Target, the pyrin domain of human NACHT, LRR and PYD domains-containing protein 2: MVSSAQMGFNLQALLEQLSQDELSKFKYLITTFSLAHELQKIPHKEVDKADGKQLVEILTTHCDSYWVEMASLQVFEKMHRMDLSERAKDEVRE

Starting antibody Fv, with each chain numbered sequentially: VH: QITLKESGPTLVKPTQTLTLTCTVSGFSLTRYVVHWIRQPPGKALEWLGVILYTGNAYYNAAFMSRLTITKDNSKNQVVLTMNNMDPVDTATYYCARDLFLSPGLEYWGQGTLVTVSS VL: DIQMTQSPSSLSASVGDRVTITCKASQDIDILFAWYQQKPGKAPKLLIYDISKRATGVPDRFSGSGYGTDFTFTISSLQPEDIATYFCQQGYSYPFTFGQGTKLEIK

Predicted complex (target, then binder):
């Protein structure tokens, strides 16, 4: 049960597909990337320790889930993980 | 077929409140967001605000004090309310849906010209 | 607010010409950038999103490129039906902002 709005795809499951190196890259990119300015304000030390589940909780606590979803898809594409961004889009369309 | 259509008054007197309704079809307001944009005659587009599928709304700070965006998911309607209209608010008002999880505005209503005049 | 400055404000070209329009953002907006076409009396039409991706049904002659703050929109071979005003948009931060437009005419 999350205090933030419900997400349209399972971001935790997608993050669990990432290697540790890829997860670290995701953390950097999502907190420095684009549309979700509120994500850029998250203290690095909160994010550095987070696993995939904790990271989703941190992101959705700081920002509306819509922006978290959009930023995540854009970050996956920037990481060359279009397989994950396409899975997310398919989940919401169904 | 995805459509958006703006409806409401085309003539408003100064100080009155404008209410415009965007009726959408072909997509769910529980999954997509809707923006309001206006265009004064011969001028650039001005973004007014967005209502997210969660029901949260975000506004252009220049209009924030007099602008409200609400929606009714079951009626497929998004409503713009703008208080204290002035002749400088004369513009064509559009509602638009962004791309799925991208801020590009893929679908636009035809727009409605609102003239603010005594 | 992020300012979007287009160049040129108007442009005349012949059918078959290569047309280039530029847009400069007042700060880095990453890839959250789009181009629109607007014909008189009509709503805007999305042509390019995420800098370089064509929207559905947009002909191959339309393309976009750029990075950081400098973005370019190109029509590779101008057609008579391309008479319109073209404008850019950032979706990086609220408020979303648009360029002032470039009016394209056929001479």
């Amino acid at each position: 049960m999350v205090s933030s709005a419900q997400m349209g795809f399972n971001l935790q499951a997608l993050l669990e597909q990432l290697s540790q190196d890829e997860l670290s890259k995701f953390k950097y990119l999502i907190t420095t990337f684009s549309l979700a300015h509120e994500l850029q304000k998250i203290p690095h030390k909160e994010v550095d320790k987070a696993d995939g589940k904790q990271l989703v909780e941190i992101l959705t606590t700081h920002c509306d889930s819509y922006w978290v979803e959009m930023a995540s898809l854009q970050v996956f594409e920037k990481m060359h993980r279009m397989d994950l961004s396409e899975r997310a889009k398919d989940e919401v369309r169904e | 077929q995805i459509t958006l259509k703006e409806s409401g008054p085309t003539l408003v007197k100064p100080t009155q409140t404008l209410t415009l309704t965007c009726t959408v079809s072909g997509f769910s307001l529980t999954r997509y967001v809707v923006h309001w944009i206006r265009q004064p005659p011969g001028k650039a587009l001005e973004w007014l605000g967005v209502i997210l599928y969660t029901g949260n709304a975000y506004y252009n700070a220049a209009f924030m004090s007099r602008l409200t965006i609400t929606k009714d998911n079951s009626k497929n309607q998004v409503v713009l309310t703008m208080n204290n209209m002035d002749p400088v608010d004369t513009a064509t008002y559009y509602c638009a849906r962004d791309l799925f999880l991208s801020p590009g505005l893929e679908y636009w209503g035809q727009g409605t010209l609102v003239t603010v005049s005594s | 607010d992020i300012q979007m400055t287009q160049s040129p404000s108007s442009l005349s070209a012949s059918v078959g010409d290569r047309v280039t329009i530029t847009c400069k953002a007042s700060q880095d907006i990453d890839i959250l950038f789009a181009w629109y076409q607007q014909k008189p009396g009509k709503a805007p039409k999305l042509l390019i999103y995420d800098i370089s991706k064509r929207a559905t049904g947009v002909p191959d002659r339309f393309s976009g490129s750029g990075y950081g703050t400098d973005f370019t929109f190109t029509i590779s071979s101008l057609q008579p039906e391309d008479i319109a005003t073209y404008f850019c948009q950032q979706g990086y931060s609220y408020p979303f902002t648009f360029g002032q437009g470039t009016k394209l005419e056929i001479k």

Every structure and binding verdict here comes from computation rather than experiment.

The first design makes two changes, VH Y53->R in CDR-H2 and VH P103->R in CDR-H3. The tyrosine lies against target Y66 and hydrogen-bonds to E69, while the proline touches target M70. Predicted affinity increases, and this becomes the parent sequence. In a shifted pose, VH R53 pairs with target E69 and bonds to S65, and VH R103 pairs with target E77. These salt bridges plausibly outweigh two that VL loses, though neither arginine can take sole credit.

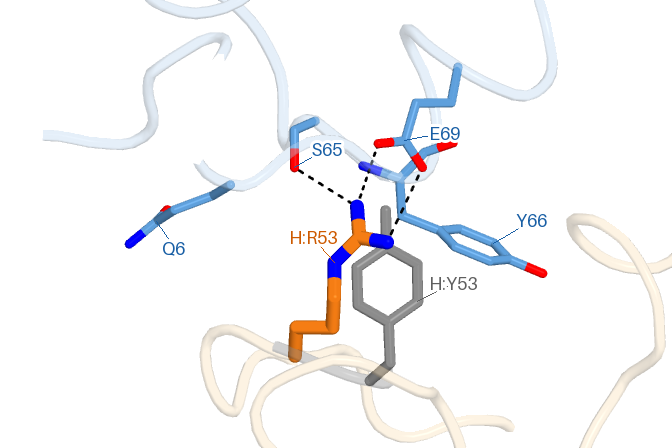
VH Y53->R beside target S65, Y66 and E69, with the old side chain gray, the new one orange and the target blue. Dashes in these pictures mark polar contacts in a single prediction; the discussion ignores those that don't recur across predictions.

Next, VH R103->P removes the arginine contacting target L73 and E77, and VL G91->Q replaces a CDR-L3 glycine that grazes target L35 and M70. The design comes out far behind in the prediction. It has no reliable pose, so crowding by the glutamine is only a guess.

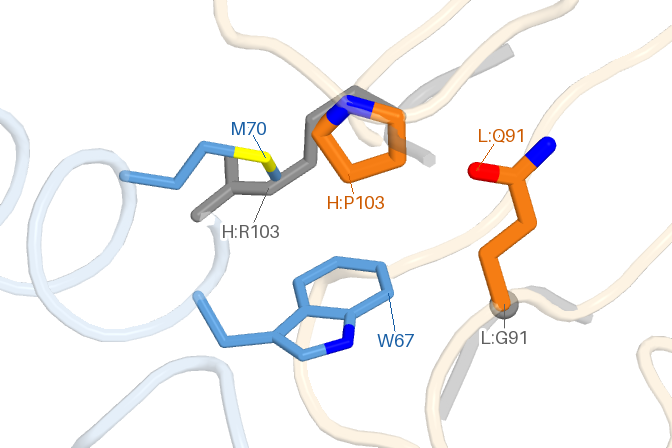
VH R103->P and VL G91->Q near target W67 and M70, with the old binder overlaid on the new pose.

VL Y92->F and VL S93->Q alter CDR-L3 residues that both brush target L35. Predicted affinity is lower. The phenylalanine rests on target S34 and L35 and the glutamine bonds to target H37, so the new contacts do not explain the decline.

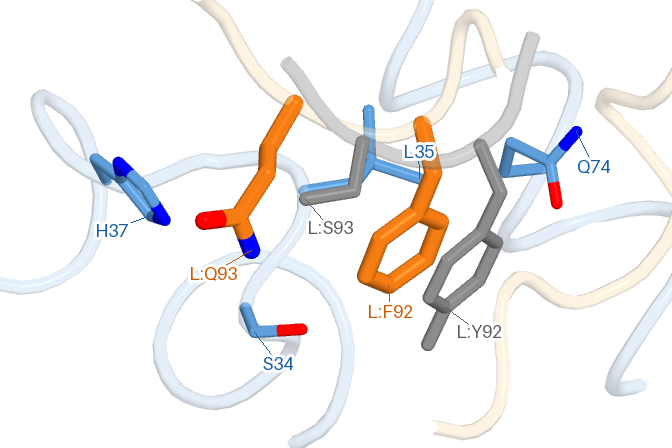
VL Y92->F and S93->Q with target S34, L35, H37 and Q74.

VL Y49->E changes a framework residue just reaching target R93, alongside VL S93->F at the edge of target L35. The prediction is about level, and the parent sequence stays. The glutamate forms a salt bridge with target R93, but the pose moves and CDR-H3 loses some packing, perhaps cancelling the benefit.

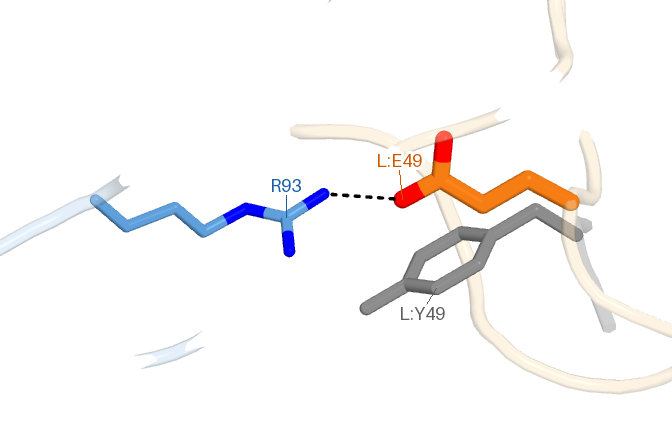
VL Y49->E beside target R93.

VH R103->P again removes the partner of target E77, now with VL Y92->L, where the tyrosine skims target S34, L35 and Q74. Predicted affinity is essentially unchanged. The proline settles against target L35 in a shifted pose. Its tolerance here points to VL G91->Q as the likelier cause of the earlier large drop.

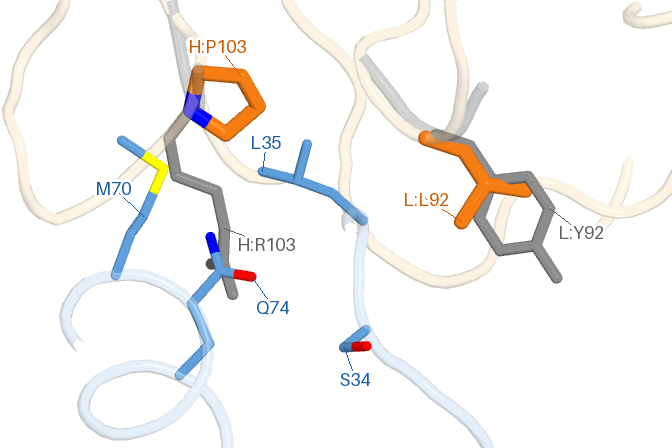
VH R103->P and VL Y92->L near target S34, L35, M70 and Q74, with the old binder overlaid on the new pose.

In CDR-H3, VH D98->I and VH S102->T replace two residues that hydrogen-bond to target Y66; the serine also touches target M70. This design is far inferior by the score, with no dependable pose. Lost polar bonding or the bulk of two branched side chains could be responsible.

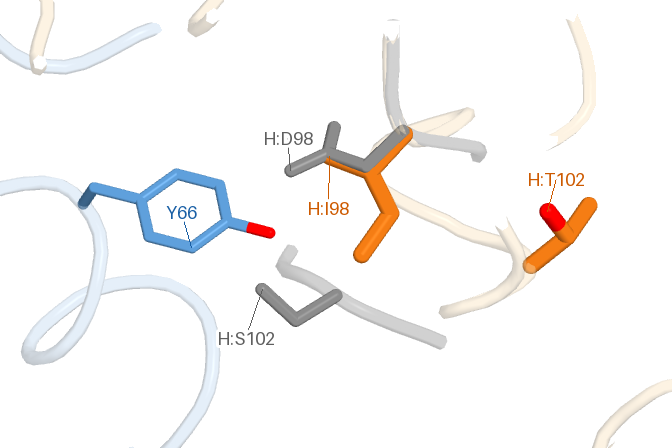
VH D98->I and S102->T around target Y66, with the old binder overlaid on the new pose.

VL K53->E reverses a CDR-L2 charge that pairs with target E86 and sits near K89. Predicted affinity is probably lower. The glutamate finds no stable contact, suggesting that the salt bridge is worth having despite the positive charge nearby.

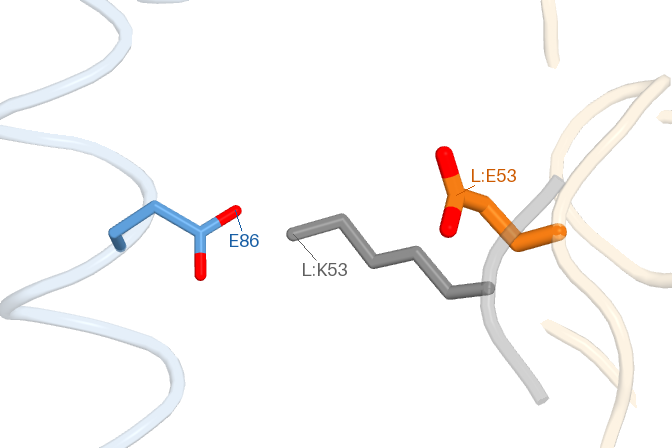
VL K53->E and target E86.

VH T54->S trims a hydrogen-bond partner of target D64, while VH F100->P replaces a ring lying on target K89, V92 and R93. The pair is predicted to bind more tightly and becomes the parent sequence. The serine keeps its bond, and the proline touches target V92 and makes a backbone hydrogen bond to R93. As the pose shifts, VH L101 gains packing on target F9 and A88, although VH D98 loses its bond to target Y66. A better-seated CDR-H3 is a reasonable explanation, but the two changes are not separated.

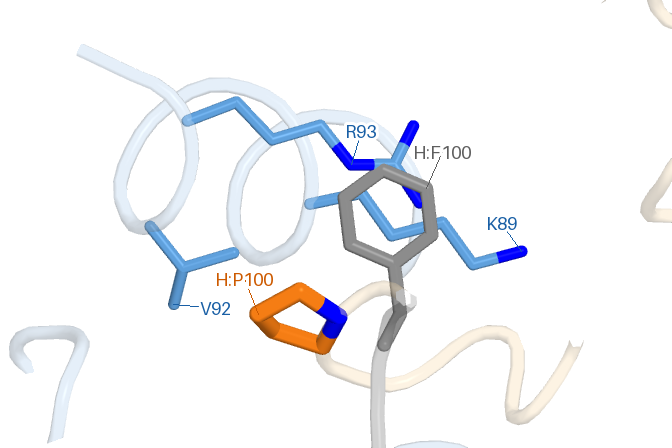
VH F100->P with target K89, V92 and R93.

VH R53->Y replaces the arginine contacting target S65, Y66 and E69, and VL D30->I removes a CDR-L1 acid close to target E77. The score is roughly tied, so neither is kept. The tyrosine still bonds to target E69, and the isoleucine lies against target F33, Q74, E77 and K78. Relieved repulsion may offset the lost salt bridge.

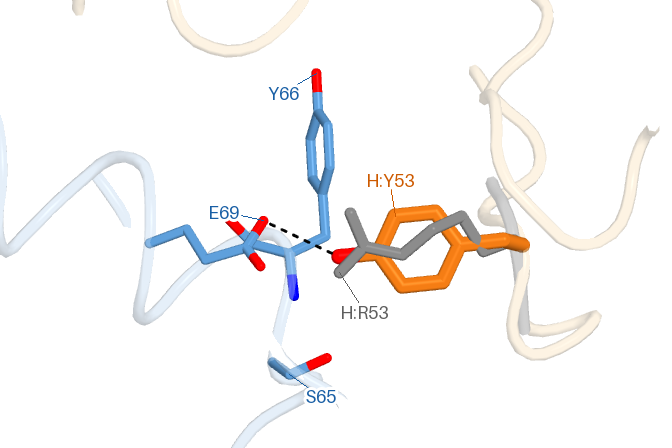
VH R53->Y with target S65, Y66 and E69.

The next design combines VH P100->W, at target V92 and R93, with VL Y92->I, where the tyrosine now rests on target L35. Predicted affinity decreases. Both new side chains find packing, but the pose moves, the backbone bond to target R93 disappears and VH Y58 leaves target W67. Extra bulk seems a poor substitute for those contacts.

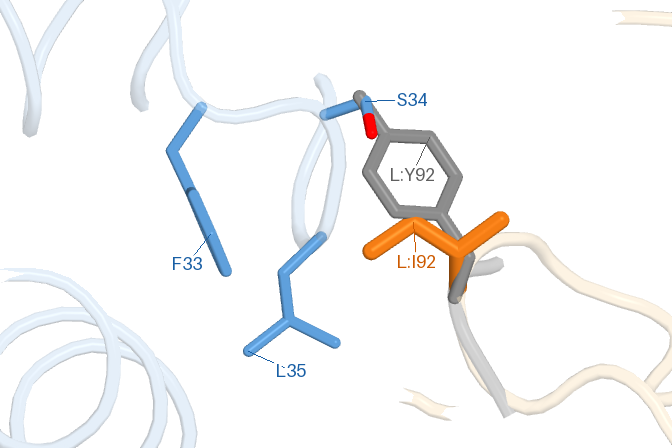
VL Y92->I near target F33, S34 and L35, with the old binder overlaid on the new pose.

VH L99->E replaces a leucine lying along target R93, and VL D50->Q neutralizes an aspartate paired with target K89 but close to E86. The design is predicted to bind much more weakly. In the altered pose, the glutamate only grazes target V92 and the glutamine bonds to target E77. Losing the packing, the salt bridge or both probably accounts for it.

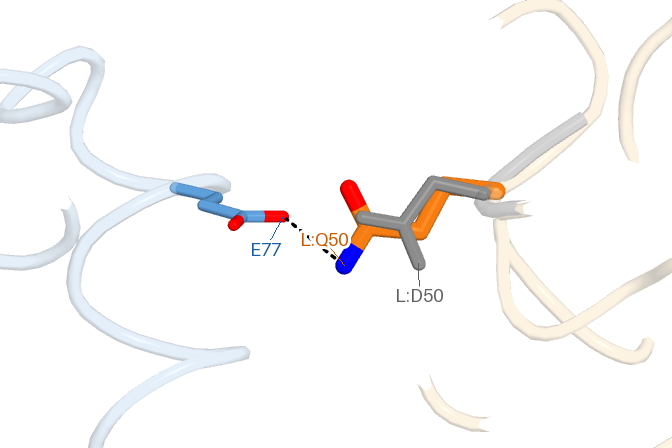
VL D50->Q near target E77, with the old binder overlaid on the new pose.

VH S54->E changes the serine bonded to target D64, while VH E106->D shortens a residue with no lasting target contact. Predicted affinity holds about steady, leaving the parent sequence in place. VH E54 touches target V2 and bonds to D64 through its backbone, which may compensate for bringing two acids together.

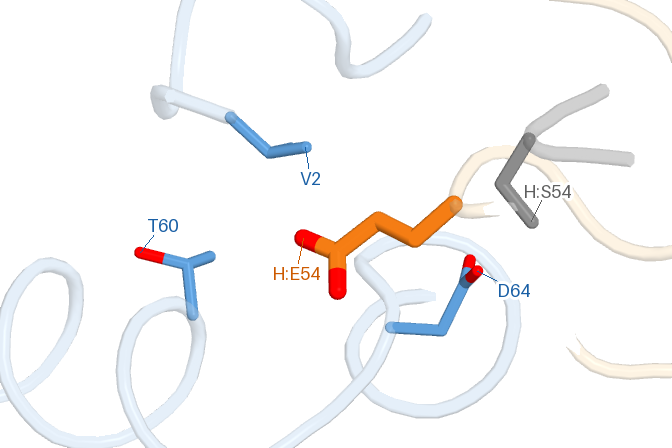
VH S54->E with target V2, T60 and D64.

VL Y94->F takes the hydroxyl off a CDR-L3 ring that leans on target W67. This single change comes out ahead in the prediction and joins the parent sequence. The phenylalanine contacts both target Y66 and W67, suggesting that this aromatic patch prefers a fully nonpolar ring.

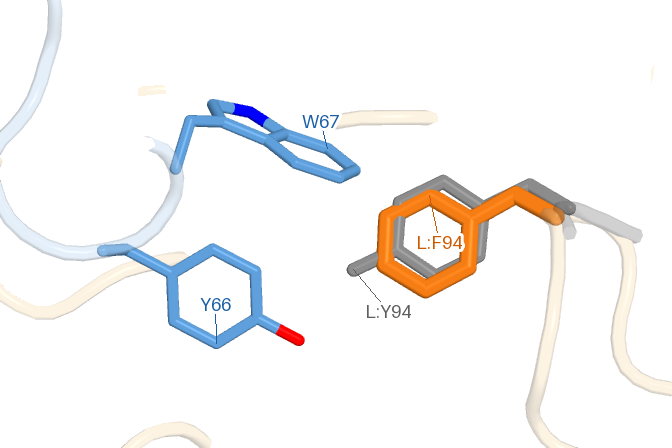
VL Y94->F beside target Y66 and W67.

VH Y58->M replaces a tyrosine that touches and hydrogen-bonds to target W67, and VL Y92->T replaces one contacting target L35 and Q74. The prediction shows little difference, and neither is carried forward. The methionine preserves packing on target W67 and the threonine's backbone bonds to target Q74, which apparently suffices.

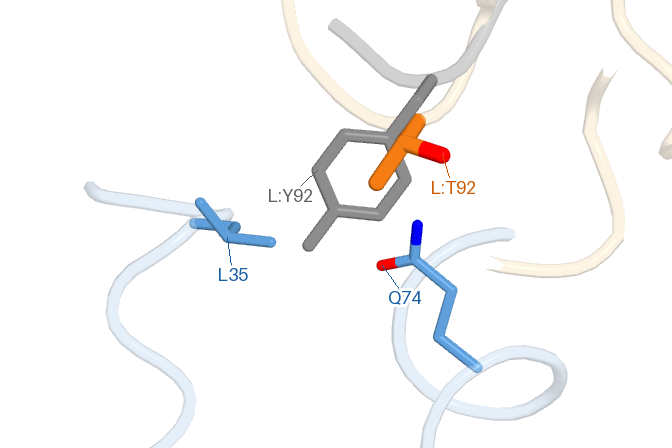
VL Y92->T with target L35 and Q74.

VL I31->K puts a charge in CDR-L1, where the isoleucine only skirts target E77, M82 and K89. By the score it is on a par with the parent sequence, which is retained. The lysine forms a salt bridge with target E77, but that may barely repay the cost of taking both charges out of water.

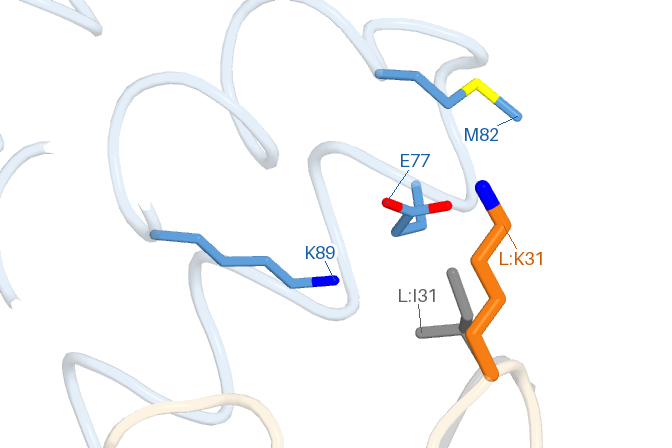
VL I31->K with target E77, M82 and K89.

VH S54->R enlarges the partner of target D64, and VL K53->H replaces the lysine paired with target E86. This design falls behind in the prediction. The arginine bonds to target S4, T60 and T61, but VH N56 loses target D64 and the histidine makes no steady contact. The lost salt bridge may contribute, as with VL K53->E.

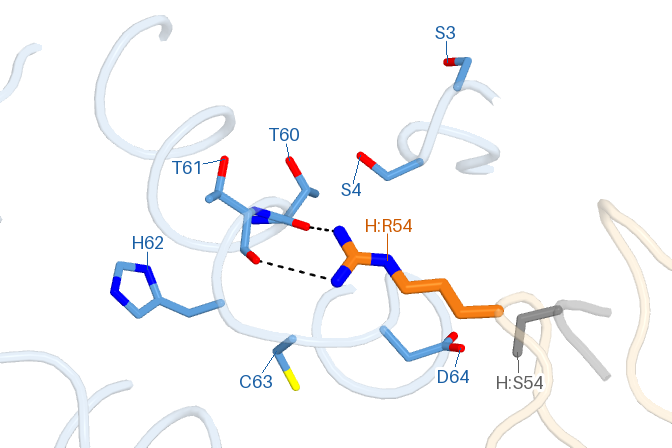
VH S54->R among target S4, T60, T61 and D64.

The best design carries VH Y53->R, T54->S, F100->P and P103->R, plus VL Y94->F. Its predicted affinity is far higher than that of the start, and its interface is modelled with confidence.

Final sequence: VH: QITLKESGPTLVKPTQTLTLTCTVSGFSLTRYVVHWIRQPPGKALEWLGVILRSGNAYYNAAFMSRLTITKDNSKNQVVLTMNNMDPVDTATYYCARDLPLSRGLEYWGQGTLVTVSS VL: DIQMTQSPSSLSASVGDRVTITCKASQDIDILFAWYQQKPGKAPKLLIYDISKRATGVPDRFSGSGYGTDFTFTISSLQPEDIATYFCQQGYSFPFTFGQGTKLEIK

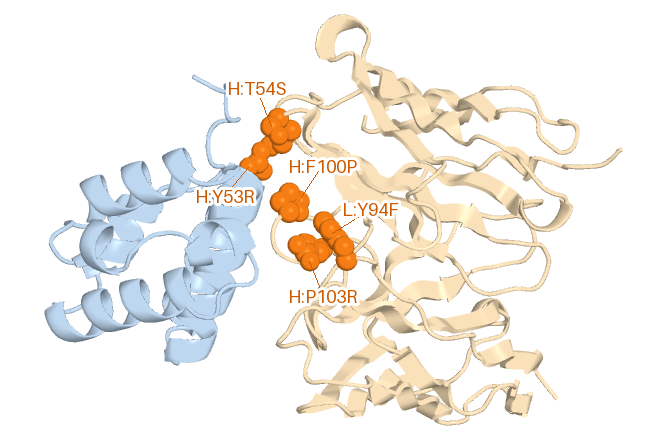
The final complex, with the target pale blue, the binder pale orange and side chains that differ from the start as orange spheres.

For this target, the predictions favor nonpolar cover on two patches. Target Y66 and W67 take VH V33, L52 and Y58 and VL F94, whose advantage over tyrosine is the only gain isolated to one change. Target F9, L73, A88, K89, V92 and R93 take the CDR-H3 stretch of VH L99, P100 and L101, where the preferred design has proline at position 100 instead of a large aromatic.

Around those patches, the predictions favor matched polar partners: VH S54 and N56 for target D64, VH R53 for target E69, VL D50 for target K89 and VL K53 for target E86. VH R103 ends up on target Y66 and M70, although each of the two introduced arginines proves replaceable in a paired design.

The things to avoid, judging mostly from paired changes, are bulk at VL G91, branched replacements at VH D98 and S102 together, an acid at VH L99, and loss of the CDR-L2 salt bridges. Extra contacts around target F33 to H37, or an added VL salt bridge to target E77 or R93, bring no predicted gain in these designs.